Designing a minibinder against an MmcQ/YjbR family protein

Our target was an MmcQ/YjbR family DNA-binding protein from Myxococcota, or possibly one domain of it. The site lay mostly along its β-strands, where hydrophobic side chains sat among charged ones. All the structures and binding effects described here came from computational prediction, and none was measured.

The target sequence: MTDDHLSALLALCEAGKKDKEGWFHLPEGRHLTLYAAFNGASLSVARIADVKRDGELVVARTVKGETYMLAISDLFAGAVEASPAQSRKAGFV

The 88-residue starting binder: GEYERVIKLSNLARLVESRFGSFSEEIARAVGEVLERYKRRFEAKGIRASIGPNRIELIARDRREGERLLLEMFREVLRAAREVAAAQ

Co-folded model of the target and the binder:
Amino acid sequence: MTDDHLSALLALCEAGKKDKEGWFHLPEGRHLTLYAAFNGASLSVARIADVKRDGELVVARTVKGETYMLAISDLFAGAVEASPAQSRKAGFV
Amino acid sequence: GEYERVIKLSNLARLVESRFGSFSEEIARAVGEVLERYKRRFEAKGIRASIGPNRIELIARDRREGERLLLEMFREVLRAAREVAAAQ
């Protein structure tokens, strides 16, 4: 995954500016999933709440409090979706 | 805090390979020495560590400390691998 691709995913999540420690905090209504592949296996990290770039690593904290450190070179896709609570009908609220 | 936090580093071997073009036997030995040193550091701080070929998992009561130590370990792995690669 390129830096531009990751930046586009974060923009789709409406992540805003990173904090003083380099973390992007995703709004509660946005769900980011990152997909990684390595050694003939794949990994998906769902419900990411926070993302940080540290050199060649993308550090992802999930809403469950798990932290994943993923090589950006192993990431091949990301998905951004609204939570059911944020997917309100008719665009209200 | 009272919560244990799972912290995972994916595919350390691939990270080293992507940086240096190969994961030679000499690089693997140097990386292994760093991992053994950090395994002792994790244990000294009460952090449970599972170190495998494709993934490293930590369970730490303080997530930020565990994250910092794991990132520090990763930087030391890259430094050690770079030193061996430069000597070849």

In the starting model, the binder's first strand paired with the backbone of target T67 and M69. Its first helix lay against target F38, E56, L57 and A71, while its third helix covered target M69 and formed salt bridges with target R61 and D54. Each mutant was compared with the parent sequence, meaning the best design up to that point. Mutations always refer to the binder.

Mutant 1. We began with S10F and E67L. Binder S10, in a loop, had hydrogen-bonded to the backbone of target M69. E67, in the third helix, had formed a salt bridge with target R61, hydrogen-bonded to target T67 and rested against target M69. Computed binding went down, and the mutant had no reliable placement on the target. Leucine could not make glutamate's polar bonds, a plausible cause, although the bulky phenylalanine may have contributed.

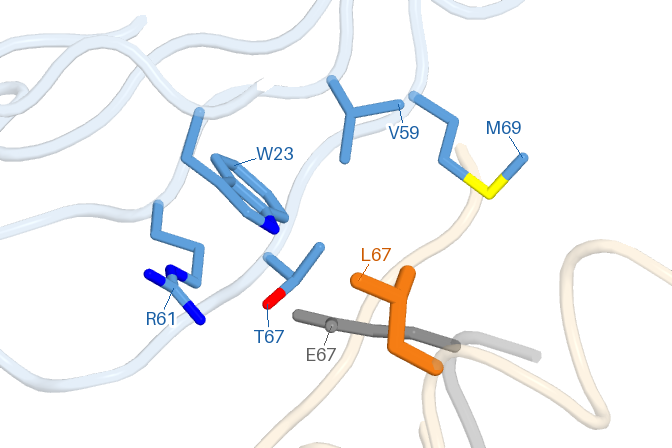
E67L, with the old side chain in gray, the new one in orange, and target W23, V59, R61, T67 and M69 in blue. These views use one predicted model apiece and draw its polar contacts as dashes; only those that persist from model to model count as bonds in the text.

Mutant 2. R75Q changed a third-helix arginine that had formed a salt bridge with target D54. This mutant underperformed in silico, and its position on the target was uncertain. Glutamine is polar but neutral, so the charge pair probably helped hold the helix in place.

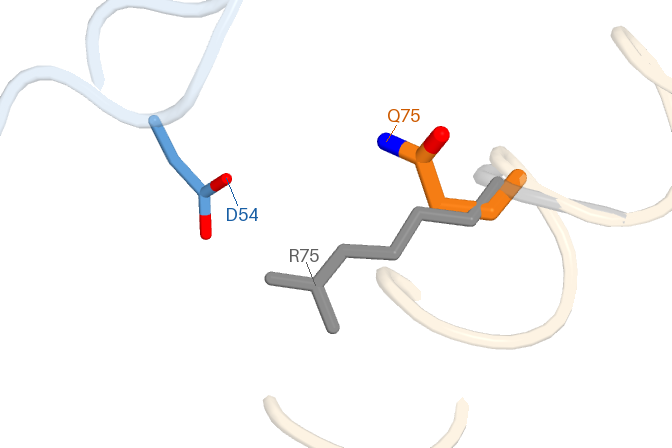
R75Q beside target D54.

Mutant 3. Next came I7V with R14K. Binder I7, in the first strand, had leaned on target T67, while R14, in the first helix, had touched target F38 and paired with target D74. Together they were predicted to impair binding. No dependable complex emerged, so I could not tell which of these conservative mutations mattered.

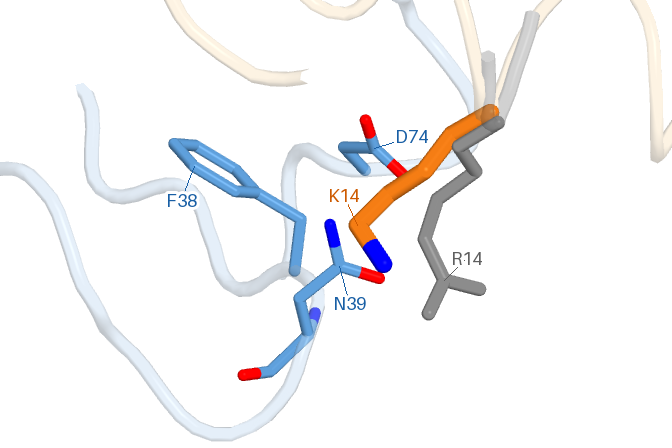
R14K, overlaid on the parent's pose, near target F38, N39 and D74.

Mutant 4. I7Q altered only the isoleucine that had lain against target T67. Computed binding fell, and the glutamine's contacts could not be assigned. Isoleucine is hydrophobic and favors strands, and either property may have supported the pairing.

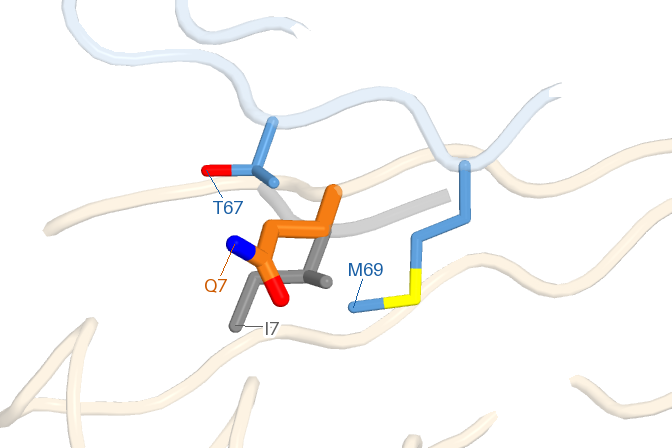
I7Q, overlaid on the parent's pose, near target T67 and M69.

Mutant 5. E67V and R75Y replaced the third-helix partners of target R61 and D54, respectively. The pair underperformed in silico, without settling into a clear binding mode. Neither new side chain carried a charge, so losing both salt bridges was a likely explanation.

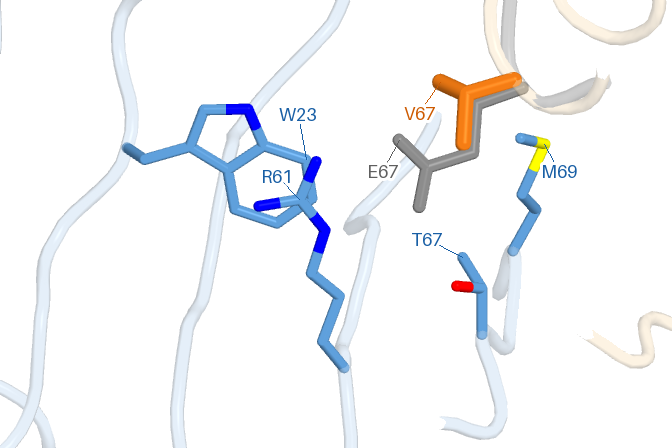
E67V, superimposed on the parent's pose, with target W23, R61, T67 and M69.

Mutant 6. E67D shortened the side chain that had reached target R61, T67 and M69, while keeping its charge. It was predicted to impair binding, and the docking became uncertain. Charge alone was apparently insufficient here: glutamate's extra methylene may have been needed to reach its polar partners.

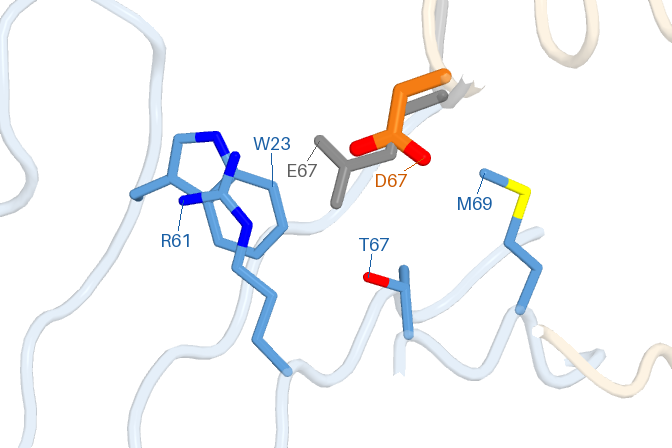
E67D, superimposed on the parent's pose, with target W23, R61, T67 and M69.

Mutant 7. V6T took us back to the first strand, where valine had made a backbone hydrogen bond with target T67. Computed binding went down, leaving no trustworthy arrangement to inspect. Threonine has a similar shape and could make the same backbone bond, so the contacts did not explain this result.

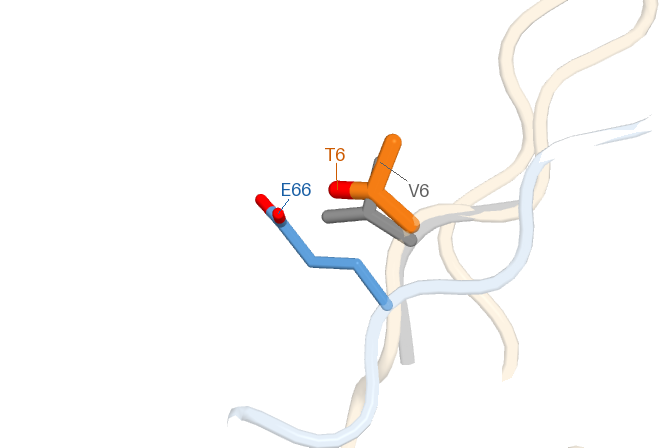
V6T, overlaid on the parent's pose, beside target E66.

Mutant 8. L15R and F74Y changed the first and third helices together. Binder L15 had touched target L57 and A71, and binder F74 had also rested on target L57. Computed binding went up sharply, and this became the parent sequence. R15 still touched target A71, and added a hydrogen bond to target S73 and a salt bridge with target D74. Y74 kept target L57 and hydrogen-bonded to target E56, against which binder R19 no longer packed. Both mutations seemed to reach polar groups around a hydrophobic patch while retaining some packing, though I could not divide the credit.

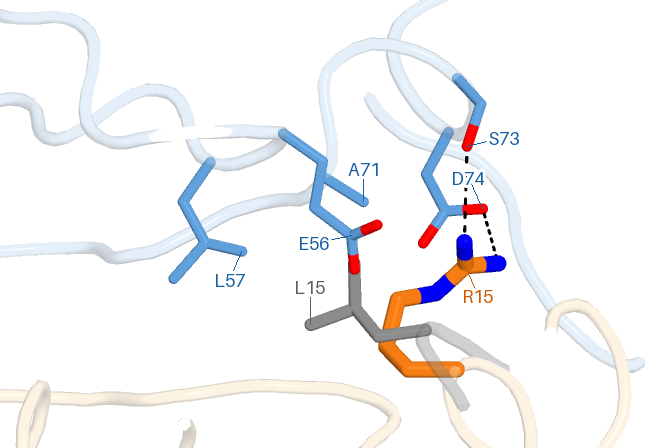
L15R among target E56, L57, A71, S73 and D74.

Mutant 9. R68E reversed a charge in the third helix, at a position with no consistent target contact. Computed binding was essentially unchanged, and the parent sequence stayed. The glutamate found no partner either, which probably explained the indifference, although neighboring binder E67 picked up a contact with target W23.

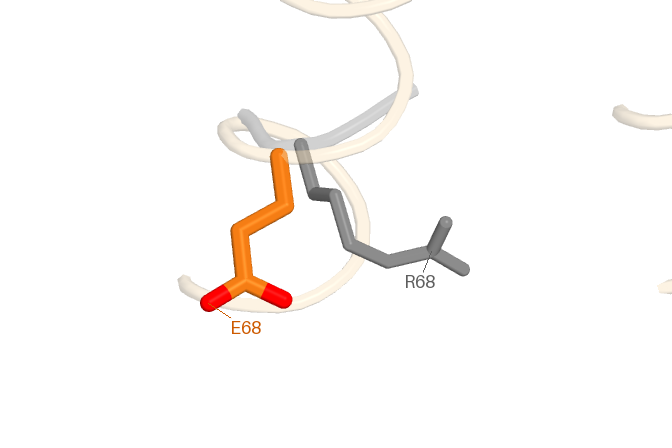
R68E, with no target residue near enough to be drawn.

Mutant 10. E67K came with L71Y, both in the third helix. E67 had engaged target R61, T67 and M69, and L71 had sat against target D54 and M69. This mutant underperformed severely in silico and could not be placed with confidence. Lysine would have faced the positive charge of target R61, and tyrosine may have crowded the interface, but neither effect was isolated.

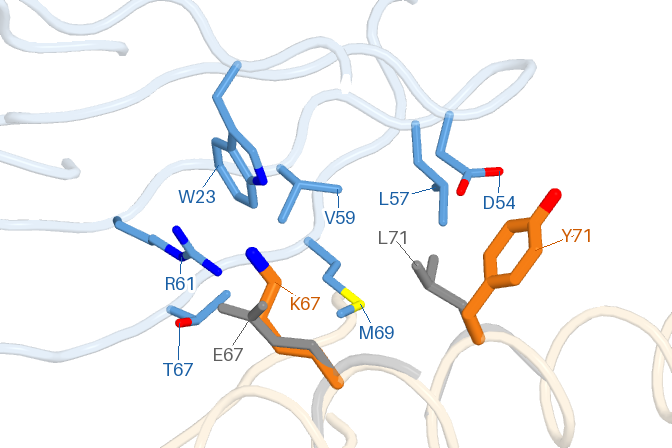
E67K and L71Y, overlaid on the parent's pose, with target W23, D54, L57, V59, R61, T67 and M69.

Mutant 11. S10T added a methyl group to the loop serine, which in this parent touched target F38 and made a backbone hydrogen bond with target M69. Predicted binding held about level, and the mutation was not kept. Threonine preserved the backbone bond but lost target F38, suggesting that this packing contributed little.

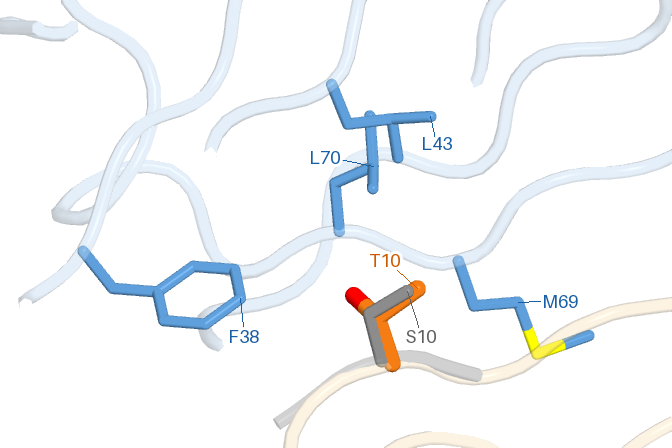
S10T near target F38, L43, M69 and L70.

Mutant 12. K8L replaced a first-strand lysine that had lain against target Y68, with its backbone bonded to target T67 and M69. The mutant outperformed the parent sequence in silico and took its place. L8 now packed against target M69, and the backbone bonds to target T67 passed from binder positions 6 and 8 to R5 and I7. Binder V6 packed against that threonine instead. I read this as the strand slipping by one residue, perhaps because leucine suited the hydrophobic surface around the methionine.

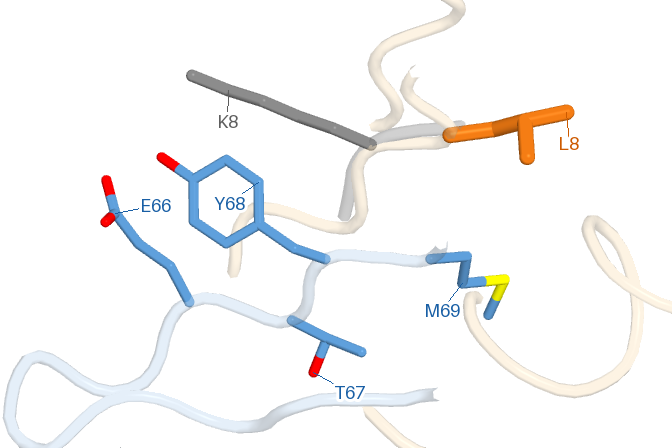
K8L alongside target E66, T67, Y68 and M69.

Mutant 13. S10L, I59V and R64S arrived together. By then loop residue S10 had no regular target contact, nor did I59 in the third strand. R64, in the third helix, had paired with target E21 but also sat close to the positive target R61. Computed binding rose, and all three were carried forward. L10 only grazed target F38 and L57, V59 made no lasting contact, and S64 just brushed target R61, while binder L71 gained target V59. Relief of charge repulsion was one plausible reason, but no mutation here was tested alone.

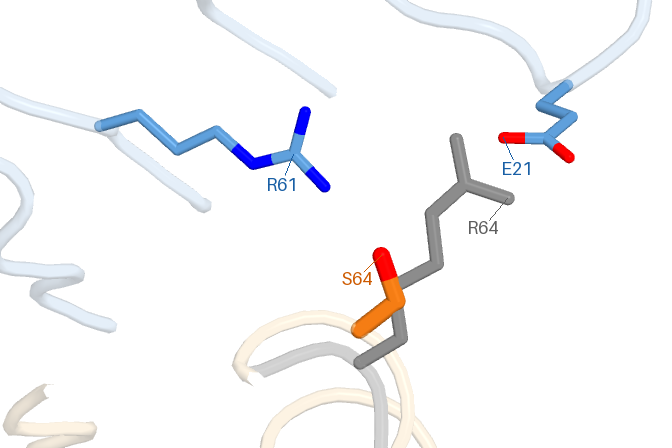
R64S with target E21 and R61.

Mutant 14. A49P put proline into the second strand, where alanine had no persistent contact with the target. The prediction hardly moved, so the parent sequence was retained. Proline also stayed out of the interface. It often disrupts strands, but this position appeared to tolerate it.

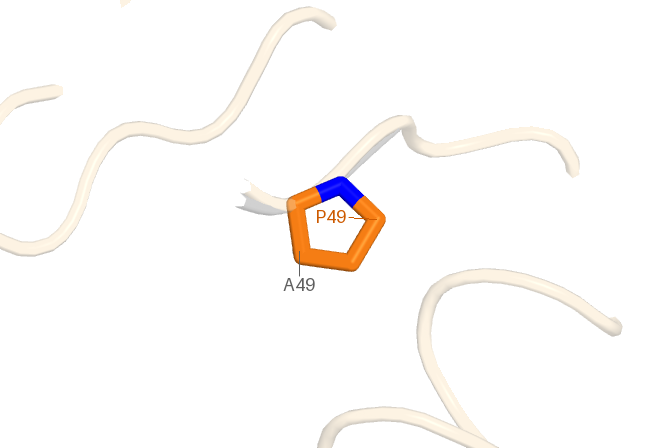
A49P, with no target residue within drawing distance.

Mutant 15. L71K changed the third-helix leucine that had nestled against target D54, V59 and M69. It was predicted to impair binding. Lysine formed a salt bridge with target D54 but gave up both hydrophobic partners, and binder L8, L9 and E67 lost some packing as well. The new charge pair, even with an added contact between binder N11 and target N39, apparently did not repay those losses.

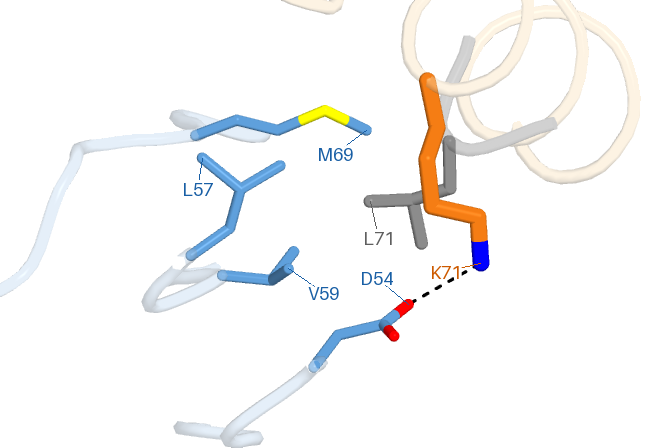
L71K near target D54, L57, V59 and M69.

Mutant 16. R15K exchanged the first-helix arginine, which by then bridged target E56 and D74 and hydrogen-bonded to target S73. Computed binding stayed about the same, and the parent sequence kept its arginine. Lysine held only target E56, through packing and a salt bridge. A long, positive side chain near this acidic patch therefore seemed sufficient.

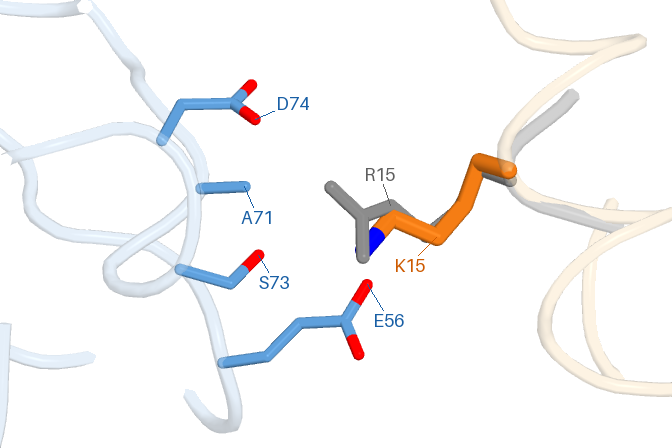
R15K with target E56, A71, S73 and D74.

Mutant 17. R19N was combined with E67P. Binder R19, in the first helix, had formed a salt bridge with target E56, and E67 had contacted target W23, R61, T67 and M69. In silico, the combination underperformed. N19 still hydrogen-bonded to target E56, but P67 only skimmed target T67 and M69, and binder R63 lost contact with target R61. Proline removed glutamate's polar bonds and may have distorted the helix, though the lost charge at position 19 could also have counted.

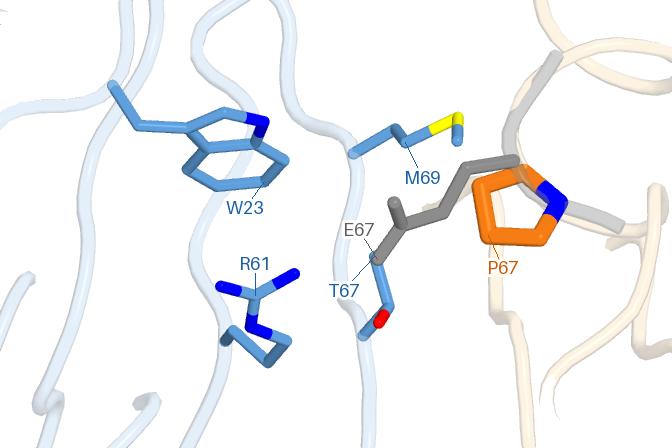
E67P near target W23, R61, T67 and M69.

Mutant 18. R15S and R63N replaced two arginines. R15 had engaged target E56, S73 and D74, while R63, in the third helix, had lain against target R61 despite their like charges. Computed binding dropped steeply. S15 scarcely reached target E56 and A71, and N63 hydrogen-bonded to target T67. The first strand also seemed to slip toward its earlier alignment, with binder V6 replacing R5 as a backbone partner of target T67. Losing the charge and reach at position 15 was a reasonable suspect, since lysine had been tolerated, but R63N could not be excluded.

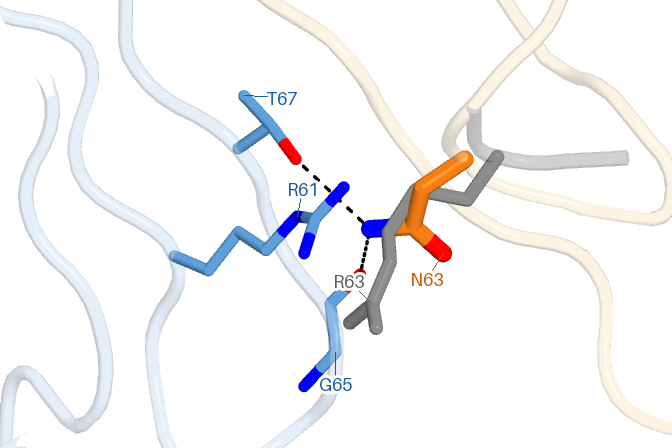
R63N beside target R61, G65 and T67.

Mutant 19. E4Y changed a first-strand glutamate that had made only glancing contact with target G65. It was predicted to improve binding, and the mutant became the parent sequence. Tyrosine packed against target G65, while binder L71 lost its contact with target V59. Glycine leaves the backbone exposed, which may have offered a good surface for a flat aromatic ring.

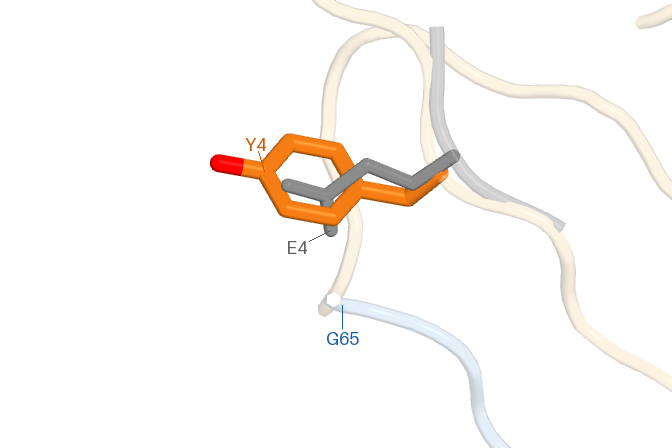
E4Y beside target G65.

That left mutant 19 as the best design overall. It carried E4Y, K8L, S10L, L15R, I59V, R64S and F74Y, far outperformed the starting binder in silico, and had a confidently predicted interface.

The final sequence: GEYYRVILLLNLARRVESRFGSFSEEIARAVGEVLERYKRRFEAKGIRASIGPNRIELVARDRSEGERLLLEMYREVLRAAREVAAAQ

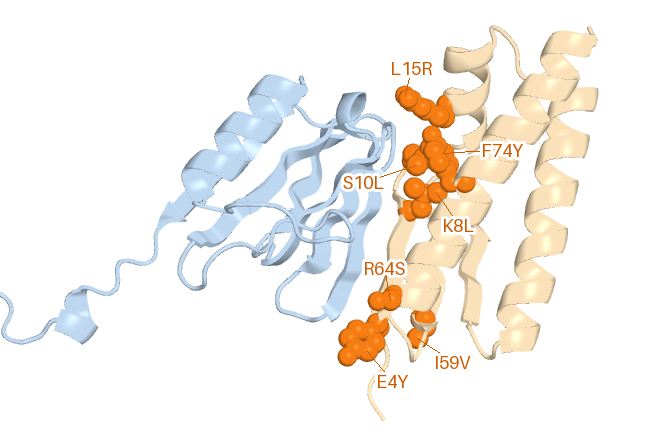
The whole final complex, with the target in pale blue, the binder in pale orange, and side chains that differ from the start as orange spheres.

So what did this target want from a binder? The predictions favored a strand whose backbone paired with target T67 and M69 through binder R5, I7 and L9. Its side chains were largely hydrophobic: I7 met target Y68, L8 met target L57 and M69, and L9 met target L43, Y68 and L70. Near the start of that strand, they favored tyrosine over glutamate at position 4, against target G65.

From the helices, they favored hydrophobic cover for target M69, supplied by binder L70 and L71, with matching polar groups around it. That meant glutamate at binder position 67 for target R61 and T67, arginine at 75 for target D54, and arginine or lysine at 15 for the acidic patch around target E56. Binder Y74, introduced together with R15, offered a ring for target L57 and a hydroxyl for target E56.

The predictions argued against shortening binder E67, and every other mutant that replaced it also underperformed. They likewise disfavored neutralizing R75, trading the packing of L71 for a salt bridge and, at least in the starting design, putting polar side chains at strand positions 6 and 7.